# Fitting a minibinder to a Pseudomonas sulfurtransferase

This site on a rhodanese-related sulfurtransferase from Pseudomonas posed a mixed chemical problem. Greasy helical side chains lay beside loops bearing amides and carboxylates, so a binder had to cover the former without stranding the latter away from water. Every structure and binding effect described here came from computation, not experiment.

Target sequence: MTRLLAVLMMLSMGFPVMAQQVPETIAGASTINVLQARILYEQGAMFVDVRPLREWSWGHVQGAAHLDIDTRFAHLATADIARDTPLVVYCDNDFSQRSAEAVRKAVSWGYSQVYFFRSGYFAWQLLDFPLDKGESNDSQLYAMSYGFKRLTD

Starting 91-residue binder: DELTPEEAAAADAEIDRIAAFFSGAGLIEIIVAAVQVPDTARARQRIKRIAELLKDNEEYKDFLEDIVNMTTHEGRLQVLREHGYLPPEEQ

Here is the predicted structure of the unmutated complex.
């Protein structure tokens, strides 16, 4: 009876552990808070925003590359950039499973300095850290081709 | 270094919109970070508003009361140390 009740409770709750919070640690990556993310920002780490275009245009980390997890993020697998490039991967907040998935993919593609910025853009915004509001097509073009808008054509 | 009533209301509205996207522990992480950035009227308003949003959270009640009642930046850093969010101050 006790084991059946425990199984029924887990089934009826849909085992919500799988769907609730983003894990604190991801193998092959370093989980960082917003202050550690700011330090890496000042050191020139590549910030990778994995959010959809709508959230990107409402505000993003200044100078970030827009690589939506569902589309352009996969370009990092074959990107012509050094695999020891420091990458700071972020989404909106600490419920965003998309950033954890993106971090796992970057690690699997051989990136050796992957930083999981778990608390994401909203923490960055609330601390008044450097941000931009992006327009749609030009930002996507620059991120795809050169990593950042400031790269020359 | 003071906010007008309009500036405070705008800051609170921004926090209210964003706070719904964080767990209570996530909001605590933001307060802990906000205590460590430069001590501005905006930073203090942010701390105050987030603590108000968490007023019914019994898990963080003592920490939040200590933070909000502290009137100095150094005092708030000491509250972080006492609650284990920062290492003890070096002698």
């Amino acid at each position: 009876m006790t084991r059946l009740l425990a199984v029924l409770m887990m089934l009826s709750m849909g085992f919500p552990v799988m769907a609730q919070q983003v894990p604190e640690t991801i193998a092959g990556a370093s989980t960082i808070n917003v202050l550690q993310a700011r330090i890496l920002y000042e050191q020139g780490a590549m910030f990778v925003d994995v959010r959809p275009l709508r959230e990107w245009s409402w505000g993003h980390v200044q100078g970030a590359a827009h690589l939506d997890i569902d589309t352009r993020f996969a370009h990092l697998a074959t990107a012509d950039i050094a695999r020891d490039t420091p990458l700071v991967v972020y989404c909106d907040n600490d419920f965003s499973q998309r950033s954890a998935e993106a971090v796992r993919k970057a690690v699997s593609w051989g990136y050796s300095q992957v930083y999981f910025f778990r608390s994401g853009y909203f923490a960055w915004q609330l601390l008044d850290f450097p941000l931009d509001k992006g327009e749609s097509n030009d930002s996507q073009l620059y991120a795809m081709s050169y990593g950042f808008k400031r790269l020359t054509d | 270094d003071e906010l007008t009533p309009e500036e405070a209301a705008a800051a609170d509205a921004e926090i209210d919109r964003i706070a719904a996207f964080f767990s209570g522990a996530g909001l605590i992480e933001i307060i802990v970070a906000a205590v460590q950035v430069p001590d501005t009227a905006r930073a203090r308003q942010r701390i105050k508003r987030i603590a108000e949003l968490l007023k019914d959270n019994e898990e963080y009640k003592d920490f939040l009361e200590d933070i909000v009642n502290m009137t100095t930046h150094e005092g708030r850093l000491q509250v972080l140390r006492e609650h284990g969010y920062l290492p003890p101050e070096e002698q």

Each trial was compared with the baseline, meaning the best design up to that point. All replacements were in the binder.

## The first loop and its supporting helices

Trial 1 put leucine in place of loop residue Phe22, which touched target Asn93, Asp94, Ser119, Phe122 and Ala123, and glutamate in place of Arg46, which reached target Leu126 and Asp128 from helix 3. The pair weakened predicted binding. The pose shifted, Leu22 retained only target Asn93, and both binder salt bridges to target Asp128 disappeared. Lost packing and charge repulsion were both plausible causes.

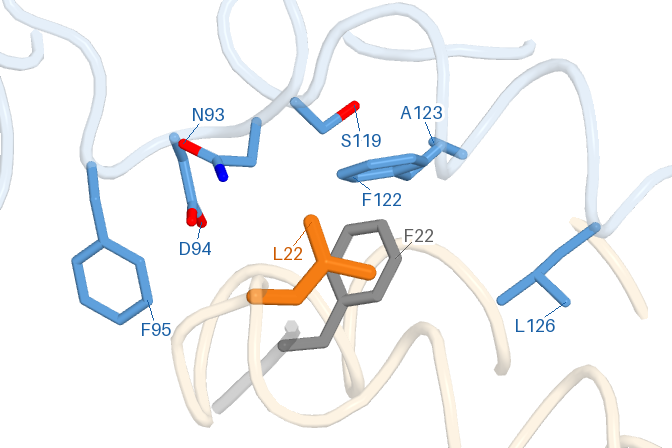
Leucine (orange) in place of Phe22 (gray), with target residues in blue, including Asn93 and Phe122. Each close-up shows one of several predicted models, with close polar atoms joined by dashes; a bond that most other predictions lack is treated as absent in the text.

Trial 2 put glycine in place of Phe21, which ended helix 1 against target Asn93 and Phe122, and tyrosine in place of loop residue Ser23, which hydrogen-bonded to target Gln21. The variant gained computed affinity and became the baseline. In a shifted pose, both new residues bonded through their backbones to target Asp94, and Tyr23 lay against target Gln21, Asp94 and Phe95. Removing bulk may have let the backbones meet.

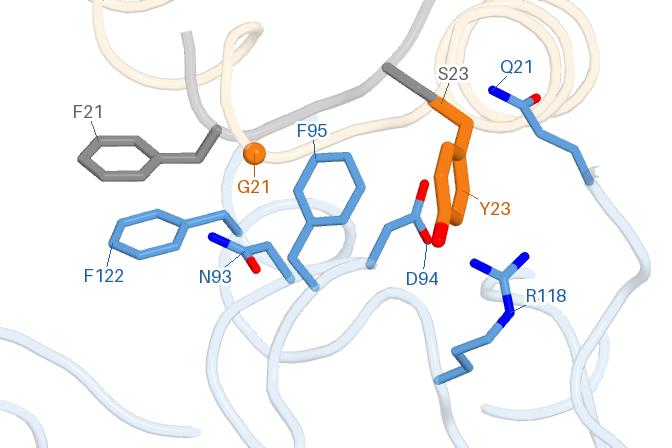
Glycine and tyrosine in place of Phe21 and Ser23, near target Gln21, Asp94 and Phe95.

Trial 3 tried tryptophan in place of Ala20, which grazed target Phe95 from helix 1, and asparagine in place of Phe22, seated between target Asn93 and Phe122. The complex was predicted to bind far less tightly than the baseline. No reliable pose emerged, so crowding and lost aromatic packing remained guesses.

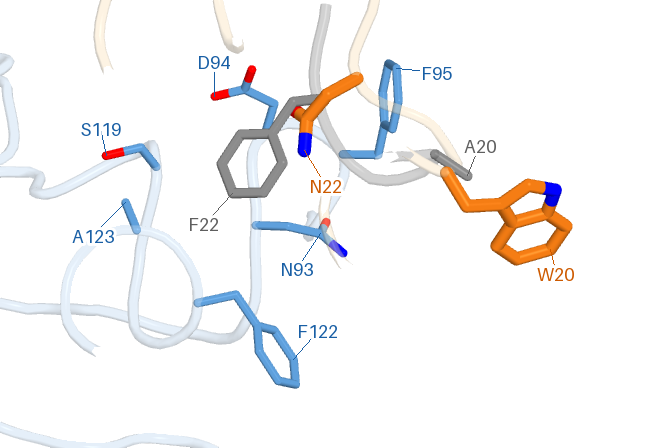
Tryptophan and asparagine in place of Ala20 and Phe22, overlaid on the earlier pose near target Phe95 and Phe122.

Trial 4 put alanine in place of Gly21 and serine in place of Tyr23, both partners of target Asp94. This weakened modelled binding. Ser23 still bonded to that aspartate, but Ala21 engaged target Asn93 instead, suggesting that glycine's backbone pairing mattered.

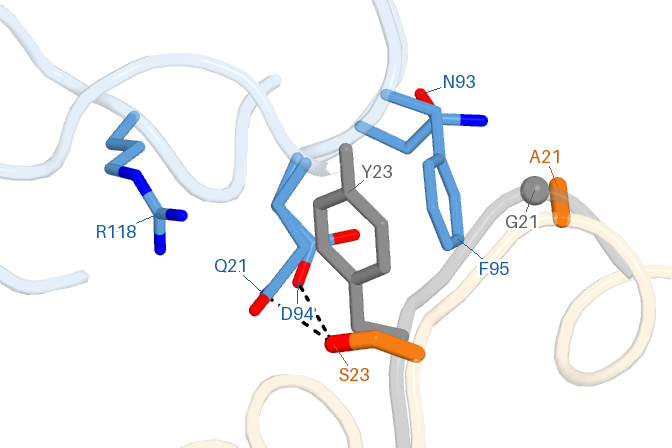
Alanine and serine in place of Gly21 and Tyr23, near target Asn93 and Asp94.

Trial 5 introduced proline in place of Ala20, at the edge of target Phe95, and tyrosine in place of Phe22, whose neighbors included target Ser119 and Phe122. Predicted affinity rose, and both replacements were carried forward. Pro20 remained peripheral, while Tyr22 kept most of the ring contacts and added hydrogen bonds to the target backbone at Asp92, Ser119 and Ala123. Its hydroxyl probably suited this partly polar pocket.

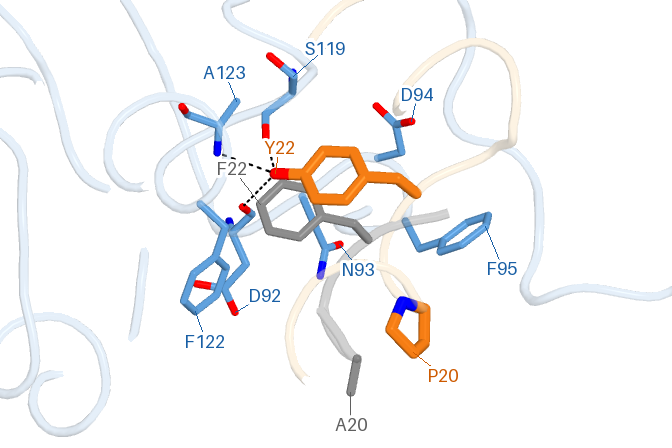
Proline and tyrosine in place of Ala20 and Phe22, near target Asp92, Ser119 and Ala123.

Trial 6 put serine in place of Tyr23, which contacted target Gln21, Val22, Asp94 and Phe95, and alanine in place of Val68, off the interface in helix 4. The modelled complex bound about as tightly as the baseline, which was retained. Ser23 preserved the backbone bond to target Asp94 and added a side-chain bond, perhaps offsetting the missing ring.

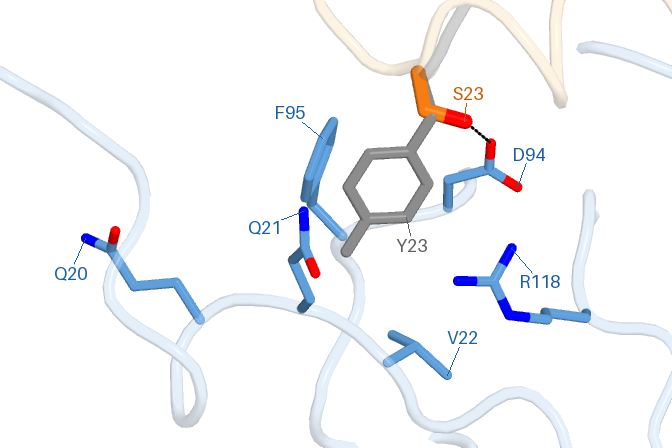
Serine in place of Tyr23, near target Gln21, Asp94 and Phe95.

Trial 7 placed tryptophan where Pro20 had brushed target Phe95, and arginine in place of Tyr22, which bonded to the target backbone. These replacements greatly weakened predicted binding and left the pose uncertain. Either large side chain might have been hard to accommodate.

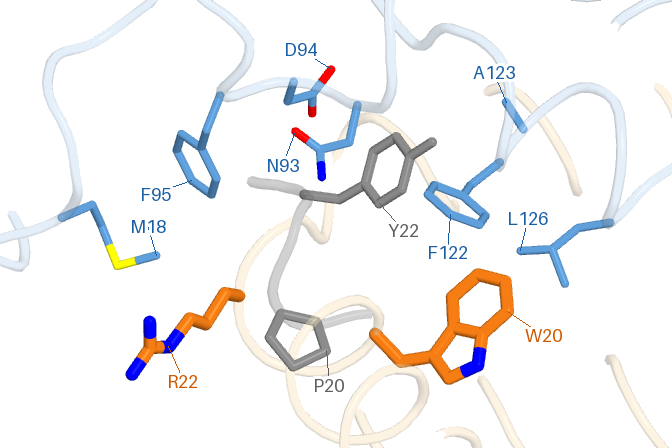
Tryptophan and arginine in place of Pro20 and Tyr22, overlaid on the earlier pose near target Phe95 and Phe122.

Trial 8 used glutamine in place of Tyr22, beside target Phe122, and leucine in place of Gln36, which rested on target Leu35 from helix 2. The result was a large loss in computed affinity, with no trustworthy pose. Loss of the ring at binder position 22 was the likelier cause, being shared with trials 1, 3 and 7, though never tested alone.

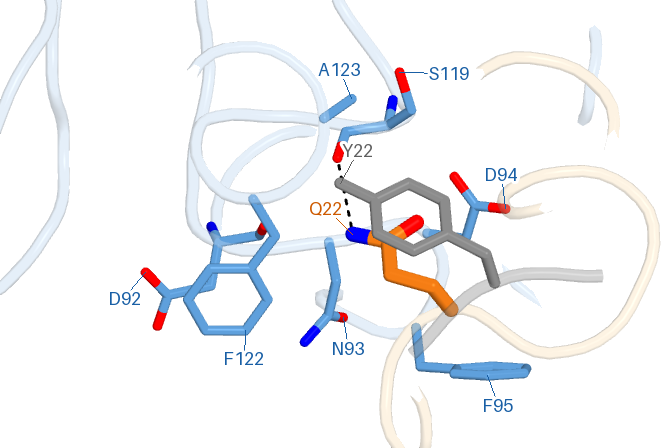
Glutamine in place of Tyr22, near target Asn93, Ser119 and Phe122.

Trial 9 repeated alanine in place of Gly21 and serine in place of Tyr23, both still bonded to target Asp94 in the newer baseline. The complex was predicted to bind less tightly. Both bonds vanished, leaving Ala21 against target Asn93 and Ser23 against target Phe95. Since serine had been tolerated in trial 6, alanine's extra methyl was the main suspect.

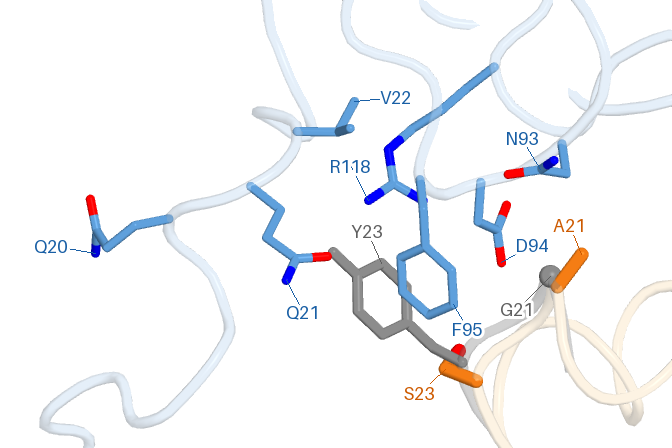
Alanine and serine in place of Gly21 and Tyr23, near target Asn93, Asp94 and Phe95.

## The loops at the rim

Trial 10 put alanine in place of Pro20, which skimmed target Phe95, and methionine in place of loop residue Val37, which met target Phe129. This left predicted binding essentially unchanged, and neither was kept. Both positions retained their contacts. Proline's apparent dispensability pointed toward Tyr22 as the source of the gain in trial 5.

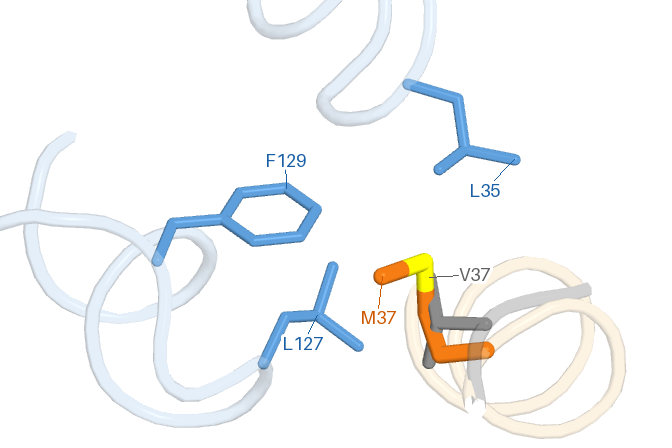
Methionine in place of Val37, near target Leu35, Leu127 and Phe129.

Trial 11 combined serine in place of Tyr23, which covered target Gln21, Asp94 and Phe95, with alanine in place of Gln78, a helix 5 residue without lasting target contact. Computed affinity hardly moved, and the baseline stood. Ser23 again held target Asp94 through backbone and side chain, which apparently sufficed.

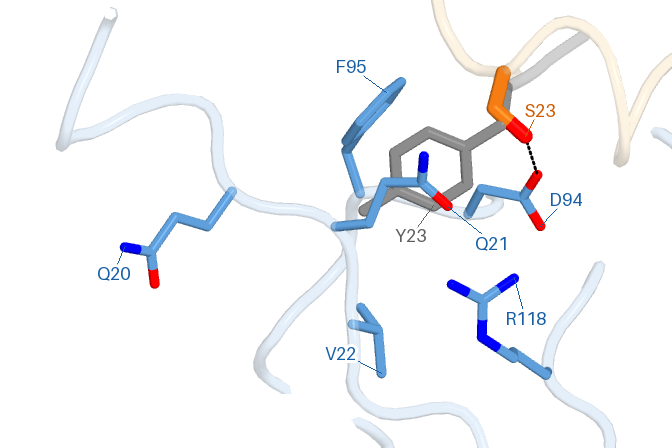
Serine in place of Tyr23, beside target Gln21, Val22 and Asp94.

## The helical face

Trial 12 put leucine in place of Ile30, which sat on target Ala123 and Leu126 from helix 2, and valine in place of Arg46, the partner of target Leu126 and Asp128. The modelled complex bound about as tightly as the baseline and was set aside. Leu30 kept only target Ala123, and Val46 formed no salt bridge. Binder Arg42 took over the bond to the backbone of target Leu126, possibly compensating.

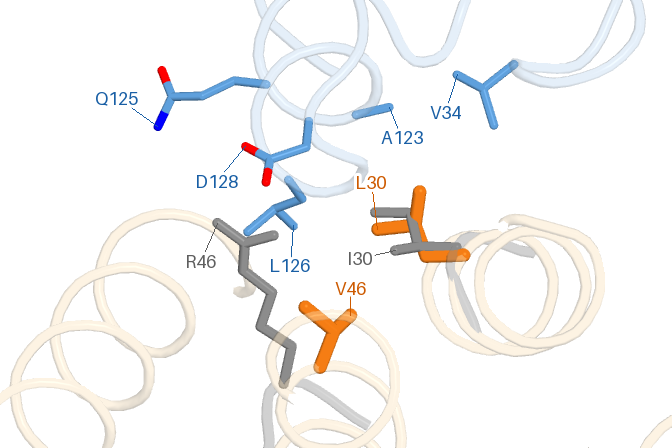
Leucine and valine in place of Ile30 and Arg46, near target Ala123, Leu126 and Asp128.

Trial 13 tried methionine in place of Ile15 in helix 1 and phenylalanine in place of Arg46, both neighbors of target Leu126. Predicted binding stayed about level, so the baseline remained. Both new side chains leaned on that leucine, and the lost salt bridge to target Asp128 again seemed expendable.

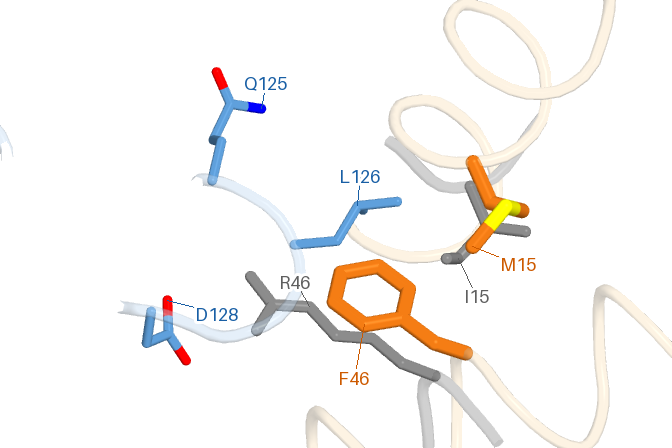
Methionine and phenylalanine in place of Ile15 and Arg46, near target Leu126 and Asp128.

Trial 14 put threonine in place of Ile15, against target Leu126, and leucine in place of Ala34, which scarcely reached target Leu127 from helix 2. The variant gained computed affinity and became the baseline. Thr15 had little contact, whereas Leu34 settled onto target Leu127. The longer hydrophobic side chain probably filled spare space, although neither replacement was tested separately.

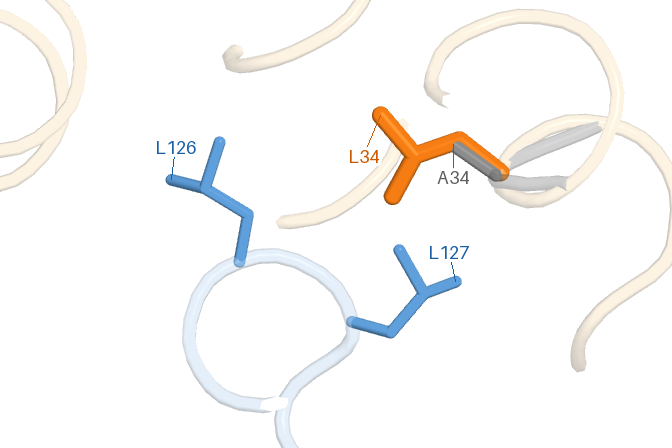
Leucine in place of Ala34, near target Leu126 and Leu127.

Trial 15 altered helix 2 with serine in place of Glu29, which touched target Asn33 and bonded to target Ser119, and lysine in place of Ile30, over target Ala123 and Leu126. The complex was predicted to bind less tightly than the baseline. Ser29 fell out of contact, and binder Tyr23 lost its bond to target Asp94. Lys30 kept isoleucine's neighbors, but a charge on that nonpolar surface may have added to the cost.

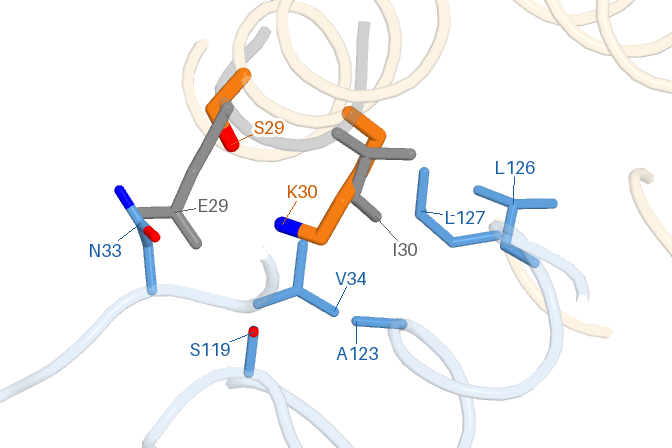
Serine and lysine in place of Glu29 and Ile30, near target Asn33, Ser119 and Leu126.

## The outer edge of the first loop

Trial 16 put serine in place of Tyr23, which met target Gln21, Asp94 and Phe95, and lysine in place of His73, off the interface in helix 5. This left modelled binding about the same, and neither was adopted. Lys73 found no steady partner, and Ser23 bonded only to target Gln21. The contacts did not explain why the loss was tolerated.

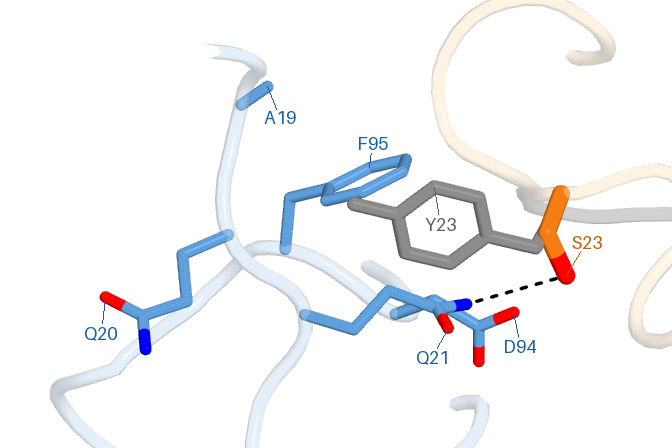
Serine in place of Tyr23, near target Gln20, Gln21 and Phe95.

## What the target asked of a binder

The best design came from trial 14 and was predicted to bind far better than the start. It carried Thr15, Pro20, Gly21, Tyr22, Tyr23 and Leu34.

Final sequence: DELTPEEAAAADAETDRIAPGYYGAGLIEIIVALVQVPDTARARQRIKRIAELLKDNEEYKDFLEDIVNMTTHEGRLQVLREHGYLPPEEQ

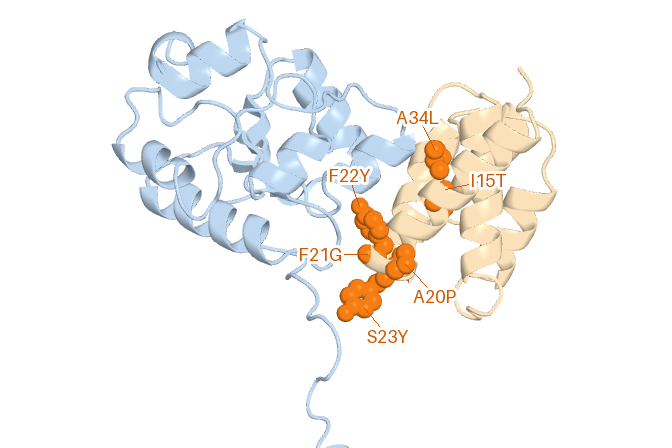
The final complex, with the target pale blue, the binder pale orange and side chains differing from the start as orange spheres.

The predictions favored glycine at binder position 21, paired with the backbone of target Asp94, followed by an aromatic residue at 22, preferably tyrosine, beside target Ser119 and Phe122. They also favored nonpolar cover for target Ala123, Leu126 and Leu127, supplied by binder Ile30 and Leu34, with binder Glu29 reaching the polar border. Binder Glu14, Ile18, Ala33 and Arg42 made further contacts but were never varied.

Binder position 23 accepted serine, 37 accepted methionine, and 46 accepted valine or phenylalanine. The changes to avoid, each inferred from paired replacements, were a nonaromatic residue at 22, added bulk at 21, serine at 29 together with lysine at 30, and possibly tryptophan at 20 or an acid at 46 near target Asp128.